Client: The target is cytochrome C from Sulfurovum.

Target sequence: MKKALLMSVLVSGALFAQPEHFQPDRMKNMADMETAMSTIQKGFLYDNINVVKNGVKDLKRTVKHTESFMKEGVGENKINNKMYAQKQAVAISNMADEISATFAKGDRYSAANNYLLILSKCLSCHQTIRSW

Starting binder: MRDFFRDMMMEFMLEFPRQLLAELLRRIKRRRHRRMIRELQRMVREAQRSVKRGEPDLDMIQEINREVFRLMAQ

Backbone model:
């Protein structure tokens, strides 16, 4: 009875401490990143630079936080994933800054195009890191 | 002899087909994800064309955003 209870606790503890334990933090960061992208889109729809700027700020923060999850090297290419993720985070942050700058100038084409390039970059990064 | 045969049959009948099935399923899953990514990239290019025409397809852009992050959550 006590030994069976102890083994159950150890098994549960191992599952809780494994990658699944860190997965909720990664999933929350991905949800926050999606929310940031949606906020930028709302800024476009309502022609509101402050909403756009807030979304860009949140996007840059969540993109940089994603680097932290890649430092441990999850998946098949641990070292490549860290270096690749760092390069992509910088690229996305630069594109996000360009959204704010071009939207402030009234250049909605460039702002929307940078938004779409960020989405394309997310797909490419995901494909590379997941080895798809 | 009986134990040897049983162990050999268990190894052959269970491990070999299980490894083959796992490899096939992994290849199918990988192909599905690649197709989804290619399709979304094509939709991004189509959305970019709508922006260049001066008529941004906002519904398509919202759909791309939703599907990208749904895929990234997997």
């Amino acid at each position: 009875m006590k030994k069976a209870l102890l083994m159950s606790v150890l098994v549960s503890g191992a599952l809780f401490a494994q990658p699944e334990h860190f997965q909720p933090d990664r999933m929350k960061n991905m949800a926050d990143m999606e929310t940031a992208m949606s906020t930028i889109q709302k800024g476009f729809l309502y022609d509101n630079i402050n909403v756009v700027k807030n979304g860009v700020k949140d996007l840059k923060r969540t993109v940089k936080h994603t680097e932290s999850f890649m430092k441990e090297g999850v998946g098949e290419n641990k070292i490549n994933n860290k270096m690749y993720a760092q390069k992509q985070a910088v690229a996305i942050s630069n594109m996000a800054d360009e959204i704010s700058a071009t939207f402030a100038k009234g250049d909605r084409y460039s702002a929307a195009n940078n938004y779409l390039l960020i989405l394309s970059k997310c797909l490419s990064c995901h494909q590379t890191i997941r080895s798809w | 002899m009986r134990d040897f045969f049983r162990d050999m049959m268990m190894e052959f009948m269970l491990e070999f087909p299980r490894q083959l099935l796992a490899e096939l399923l992994r290849r199918i899953k990988r192909r599905r994800h690649r197709r989804m990514i290619r399709e979304l990239q094509r939709m991004v290019r189509e959305a970019q064309r709508s922006v260049k025409r001066g008529e941004p397809d906002l519904d398509m852009i919202q759909e791309i955003n939703r599907e990208v992050f749904r895929l990234m959550a997997q």

Consultant: Every structure and effect on binding here is a computed estimate rather than a measurement.

Client: Quick sanity check on binder valine 68 to lysine: gain, loss, or wash?

Consultant: A large predicted loss. Val68 rests against the target's Leu119 and Leu123, and with lysine the model cannot place the binder reliably. Burying a charge between those leucines is probably too costly. The starting binder remains the parent sequence, our best so far.

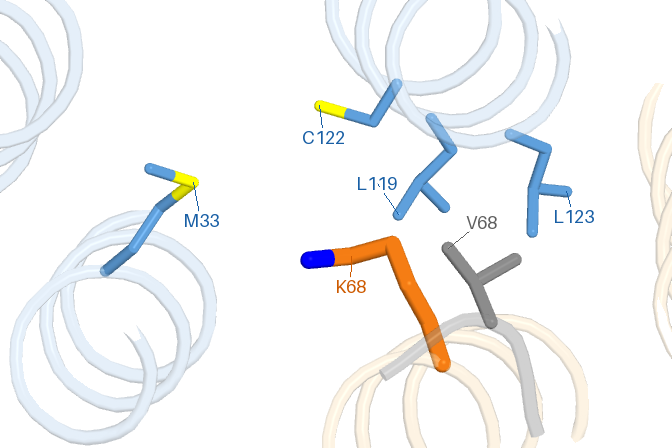
Valine 68 to lysine, with the old side chain gray, the new one orange, and target Met33, Leu119, Cys122 and Leu123 blue. These views use one predicted model apiece and draw its polar contacts as dashes; the discussion ignores those that don't recur across predictions.

Client: Does lysine 52 to tryptophan strengthen binding to the target?

Consultant: No, predicted binding gets weaker. Lys52 lies against the target's Tyr109, whereas tryptophan loses that contact and only grazes target Asn113. A flexible chain may settle along the tyrosine more easily than a rigid ring. We keep lysine.

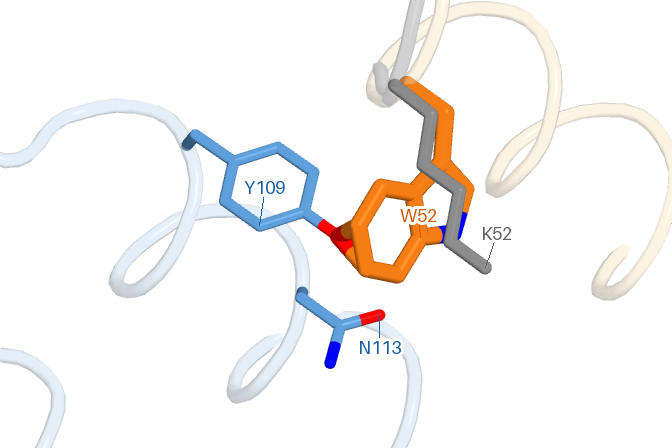
Lysine 52 to tryptophan, with target Tyr109 and Asn113.

Client: What happens to binding if we go with glutamine 48 to tryptophan and lysine 52 to phenylalanine?

Consultant: It is predicted to get much weaker. Gln48 hydrogen-bonds to the target's Asn113 and touches its Leu116, while binder Lys52 meets target Tyr109. The variant has no dependable bound arrangement. Added bulk and a lost hydrogen bond could both matter, but neither mutation can be singled out, and both are dropped.

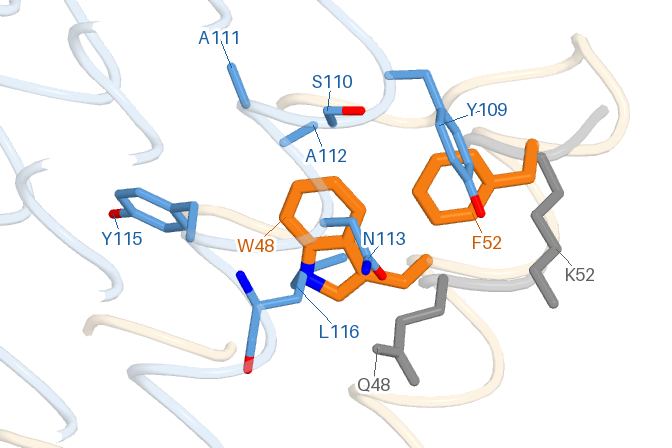
Glutamine 48 to tryptophan and lysine 52 to phenylalanine, overlaid on the parent's pose near target Tyr109, Asn113 and Leu116.

Client: In the computational model, does binder glutamine 41 to glycine tighten or loosen the complex?

Consultant: It loosens it greatly, leaving the binder's placement uncertain. This glutamine hydrogen-bonds to the backbone and side chain of target Ser120 and to Ser124, and leans on target Leu123. Glycine has no side chain to do this and also tends to destabilize helices. Glutamine stays.

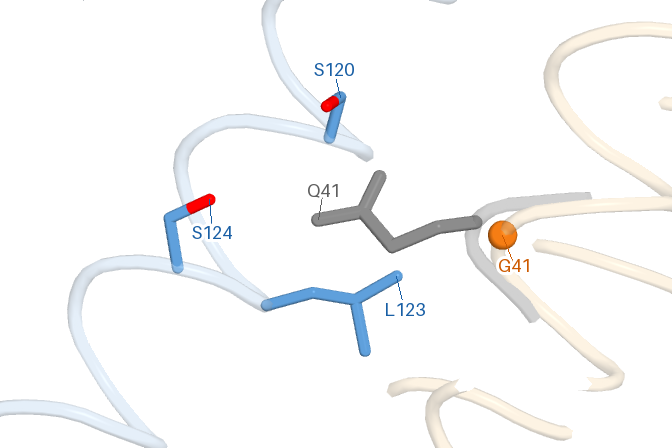
Glutamine 41 to glycine, overlaid on the parent's pose with target Ser120, Leu123 and Ser124.

Client: If we swap in the variant with arginine 34 to lysine and glutamine 62 to lysine, does the binder hold on any differently?

Consultant: Yes, it is predicted to lose some hold. Arg34 lies against the target's Trp132, while lysine only brushes that ring and target Gln127. Binder position 62 skims the target's Gln41 either way. Arginine's flat end may suit the ring better, though the mutations are not separated. Neither is kept.

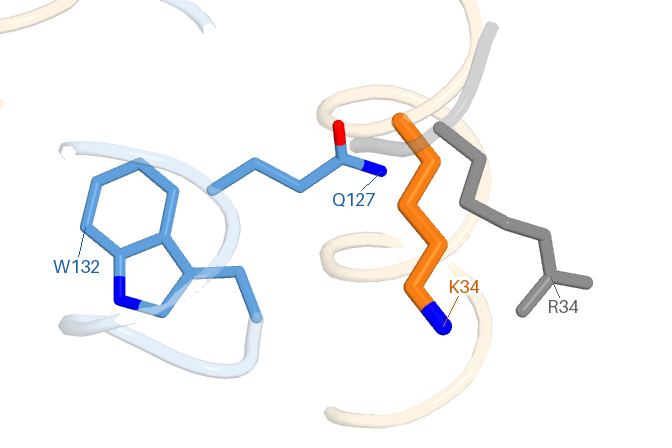
Arginine 34 to lysine, with target Gln127 and Trp132.

Client: Quick check on arginine 30 to valine with methionine 72 to asparagine: gain, loss, or wash?

Consultant: A large computed loss, with no trustworthy placement. Binder Arg30 only grazes target Ser131 and Trp132, but Met72 nestles among the target's Met30, Cys122 and His126. Short, polar asparagine plausibly fills that space poorly, although the valine may also contribute. The parent sequence stands.

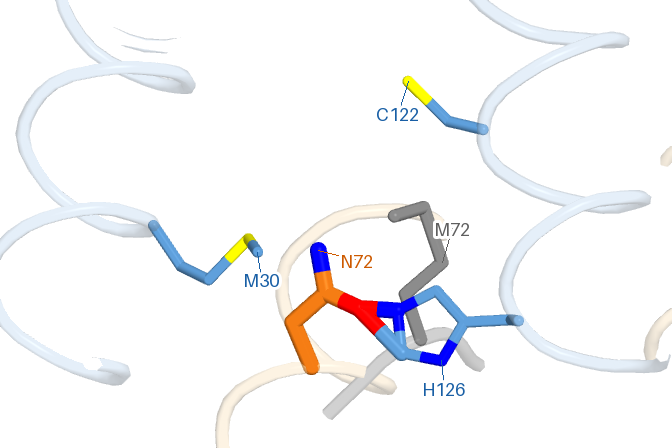
Methionine 72 to asparagine, with target Met30, Cys122 and His126.

Client: Does arginine 34 to valine strengthen binding?

Consultant: No, predicted binding gets far weaker, and the model finds no convincing complex. Valine is probably too short to cover target Trp132 as arginine does, and its branching is less suited to a helix. Together with lysine's faint contact, this suggests that both reach and a flat end matter. Arg34 stays.

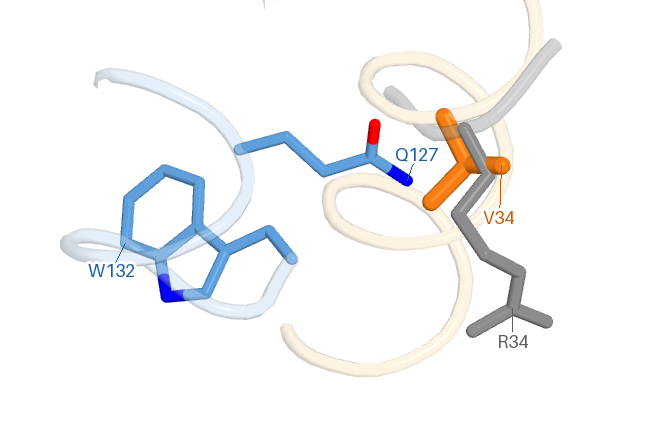
Arginine 34 to valine, with target Gln127 and Trp132.

Client: What happens if we go with leucine 40 to serine?

Consultant: Modelled binding gets weaker. Serine still touches target Leu123, but presumably offers it less nonpolar surface than leucine does. Elsewhere, binder Gln62 gains contact with the target's Gln41, while binder Leu71 loses target Trp132. We keep leucine.

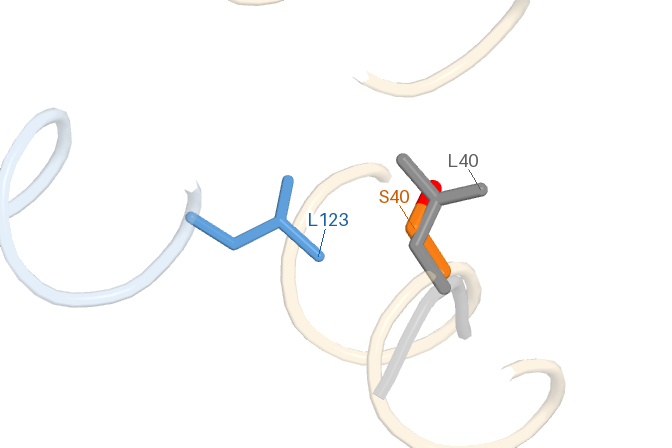
Leucine 40 to serine, with target Leu123.

Client: In the model, does binder glutamine 41 to glutamate tighten or loosen the complex?

Consultant: It loosens it. The hydrogen bonds to target Ser120 and Ser124 disappear, leaving only glancing contact with Ser120 and Leu123. Glutamate has a similar shape but is charged and lacks the amide's hydrogen-bond donor, so shape alone appears insufficient. Glutamine is retained.

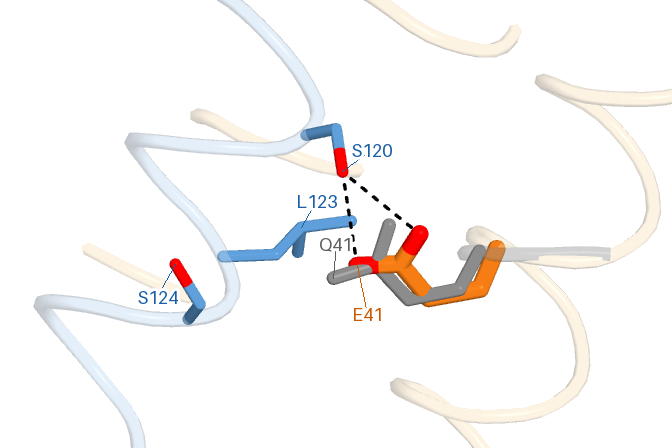
Glutamine 41 to glutamate, with target Ser120, Leu123 and Ser124.

Client: If we swap in the valine 44 to isoleucine variant, does the binder hold on any differently?

Consultant: Yes, it is predicted to hold on far better. Valine contacts target Leu116; isoleucine keeps that contact and also reaches the target's Leu119 and Ser120. The extra carbon likely fills a gap while preserving the branched, nonpolar character. This variant becomes the parent sequence.

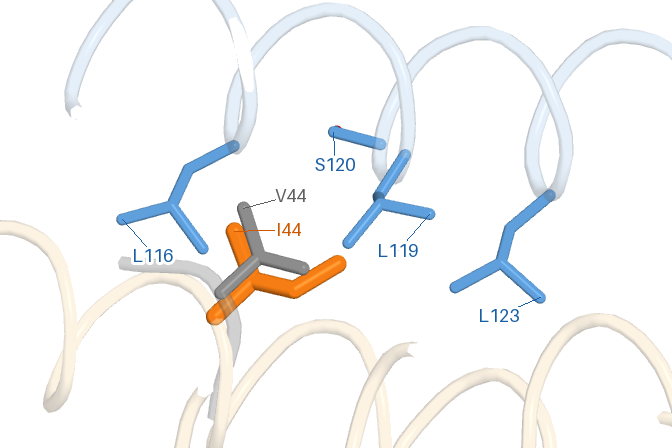
Valine 44 to isoleucine, with the old binder overlaid on the new pose beside target Leu116, Leu119, Ser120 and Leu123.

Client: Quick sanity check on aspartate 3 to glutamate: gain, loss, or wash?

Consultant: A predicted wash. This position, early in the binder's first helix, makes no lasting target contact with either residue, and the charge is conserved. The mutation is not carried forward.

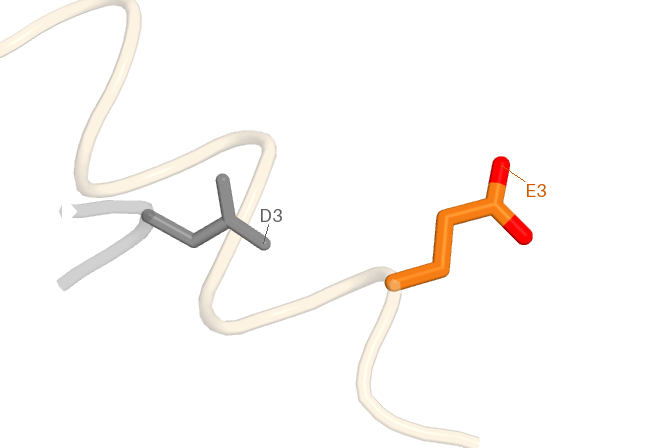
Aspartate 3 to glutamate, with the old binder overlaid on the new pose and no target residue near enough to draw.

Client: Does asparagine 65 to arginine, together with alanine 73 to arginine, strengthen binding?

Consultant: Yes, it strengthens predicted binding. In the binder's second helix, Asn65 hydrogen-bonds to target Tyr115 and touches Leu119. Arg65 gives up that bond but keeps the leucine contact, reaches target Met37 and Ser38, and forms a salt bridge with target Glu34. Arg73 also pairs with Glu34 and touches target Met27, where alanine has no steady partner. Charge pairing probably helps, but neither mutation earns the credit alone. Both join the parent sequence.

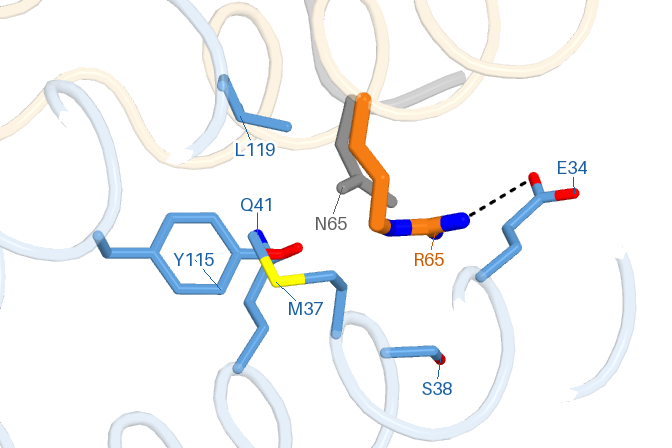
Asparagine 65 to arginine, with target Glu34, Met37, Ser38, Tyr115 and Leu119.

Client: What happens to binding with arginine 30 to leucine and histidine 33 to alanine?

Consultant: Nothing really; the prediction is roughly unchanged. Both binder positions touch target Trp132 in the current parent sequence and still do in the variant, so these contacts seem fairly tolerant of side-chain type. Neither mutation is adopted.

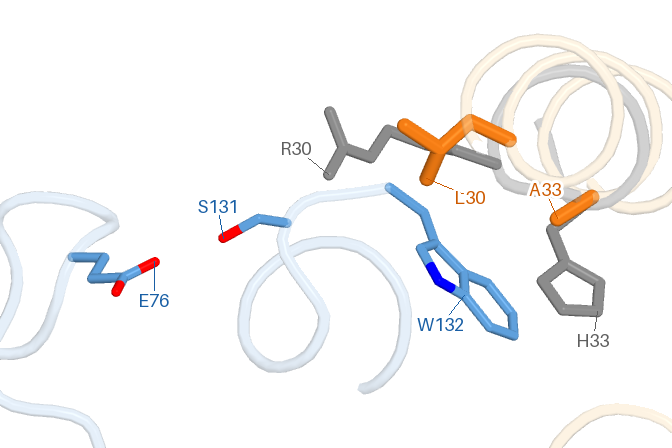
Arginine 30 to leucine and histidine 33 to alanine, with target Glu76, Ser131 and Trp132.

Client: In the model, does isoleucine 28 to valine tighten or loosen the complex?

Consultant: Neither; the modelled complex is about the same. This first-helix position has no persistent target contact before or after, so trimming it apparently costs the interface little. Ile28 stays.

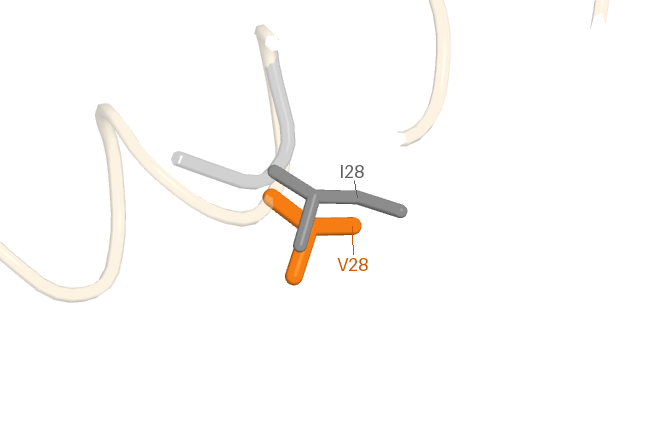
Isoleucine 28 to valine, with no target residue near enough to draw.

Client: If we swap in the proline 56 to isoleucine variant, does the binder hold on any differently?

Consultant: Yes, it is expected to hold on better. Pro56, in the loop between the binder's helices, has no steady partner, whereas isoleucine meets target Arg108, Tyr109 and Ala112. Binder Leu58 also picks up target Phe44 and Leu45, and binder Phe69 reaches target Met30. The new nonpolar surface probably helps, and removing proline may let the loop settle differently. This becomes the parent sequence.

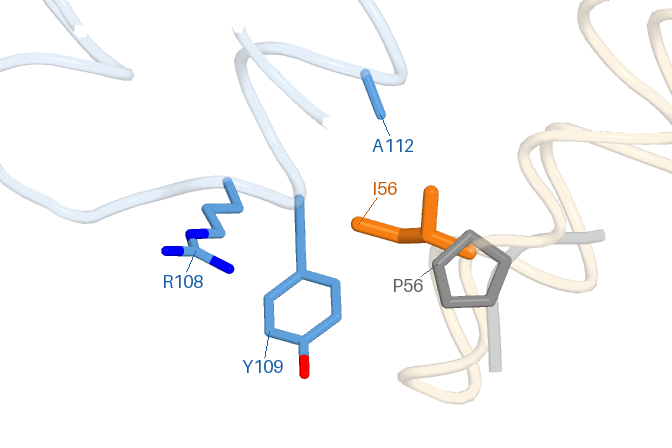
Proline 56 to isoleucine, with target Arg108, Tyr109 and Ala112.

Client: Quick check on phenylalanine 69 to arginine: gain, loss, or wash?

Consultant: A predicted loss. Phe69 sits against the target's Met30, Met33, Glu34 and Met37, and arginine keeps only Glu34. Binder Arg65 gains a hydrogen bond to the target's Gln41, but binder Met72 loses its backbone hydrogen bond to target His126. The methionines seem to prefer an aromatic ring, even with an acid nearby. We keep Phe69.

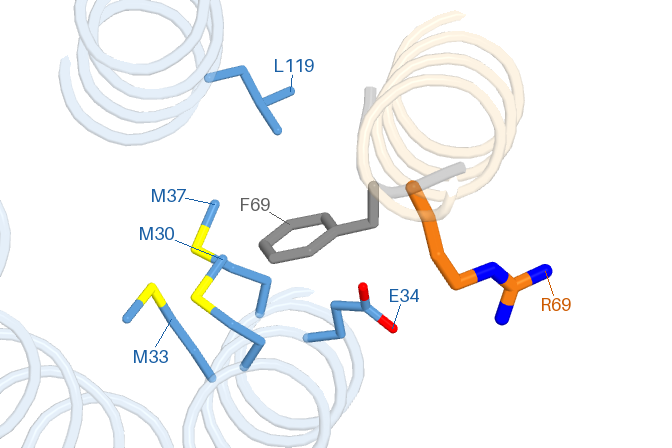
Phenylalanine 69 to arginine, with target Met30, Met33, Glu34 and Met37.

Client: Does valine 51 to lysine with valine 68 to tyrosine strengthen binding?

Consultant: No, computed binding gets far weaker, and no reliable complex emerges. Val51 touches target Tyr109 and Ala112, and Val68 touches target Leu119 and Leu123. Charge at the first site or crowding at the second could be responsible. Both mutations are dropped.

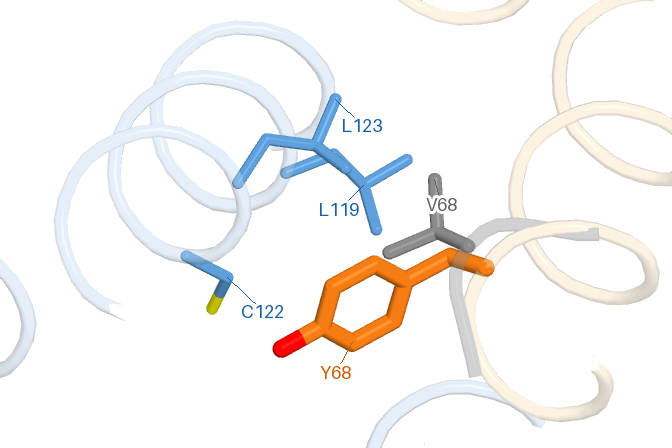
Valine 68 to tyrosine, with target Leu119, Cys122 and Leu123.

Client: Which design comes out best overall?

Consultant: The one carrying valine 44 to isoleucine, proline 56 to isoleucine, asparagine 65 to arginine and alanine 73 to arginine. Its predicted binding is far better than the starting binder's, and its interface is modelled with confidence.

Final sequence: MRDFFRDMMMEFMLEFPRQLLAELLRRIKRRRHRRMIRELQRMIREAQRSVKRGEIDLDMIQEIRREVFRLMRQ

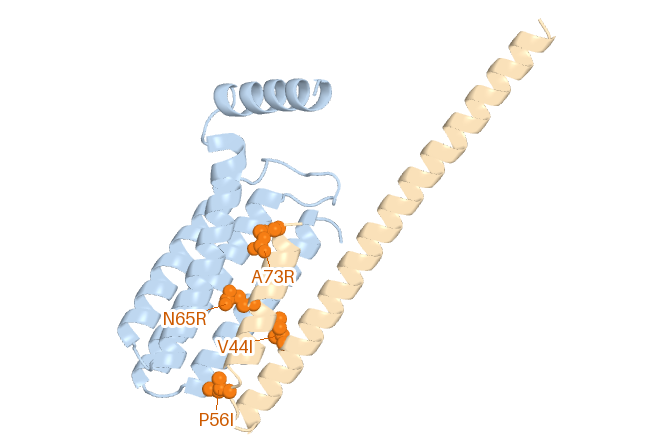
The whole final complex, with the target pale blue, the binder pale orange and the side chains that differ from the start as orange spheres.

Client: So what does this target want from a binder?

Consultant: The predictions favor well-fitted nonpolar side chains along the target's Leu116, Leu119 and Leu123, supplied by binder Leu40, Ile44 and Val68. Binder Val51 and Ile56 extend that cover to target Tyr109 and Ala112, while Phe69 and Met72 meet the target's methionine-rich patch.

Among the binder's polar residues, they favor an amide at 41 for target Ser120 and Ser124, arginine at 34 against target Trp132, and the arginine pair at 65 and 73 beside target Glu34. Binder Gln48 keeps its hydrogen bond to target Asn113, although its contribution, like those of Val51 and Met72, is not isolated.

On the binder, the predictions argue against charge at 41, 68 or 69, small replacements at 34, 40 or 41, and tryptophan at 52. Conservative changes away from the interface make little difference. They favor extending nonpolar contact where there is room and pairing the target's charge, while preserving the hydrogen bonds to its serines.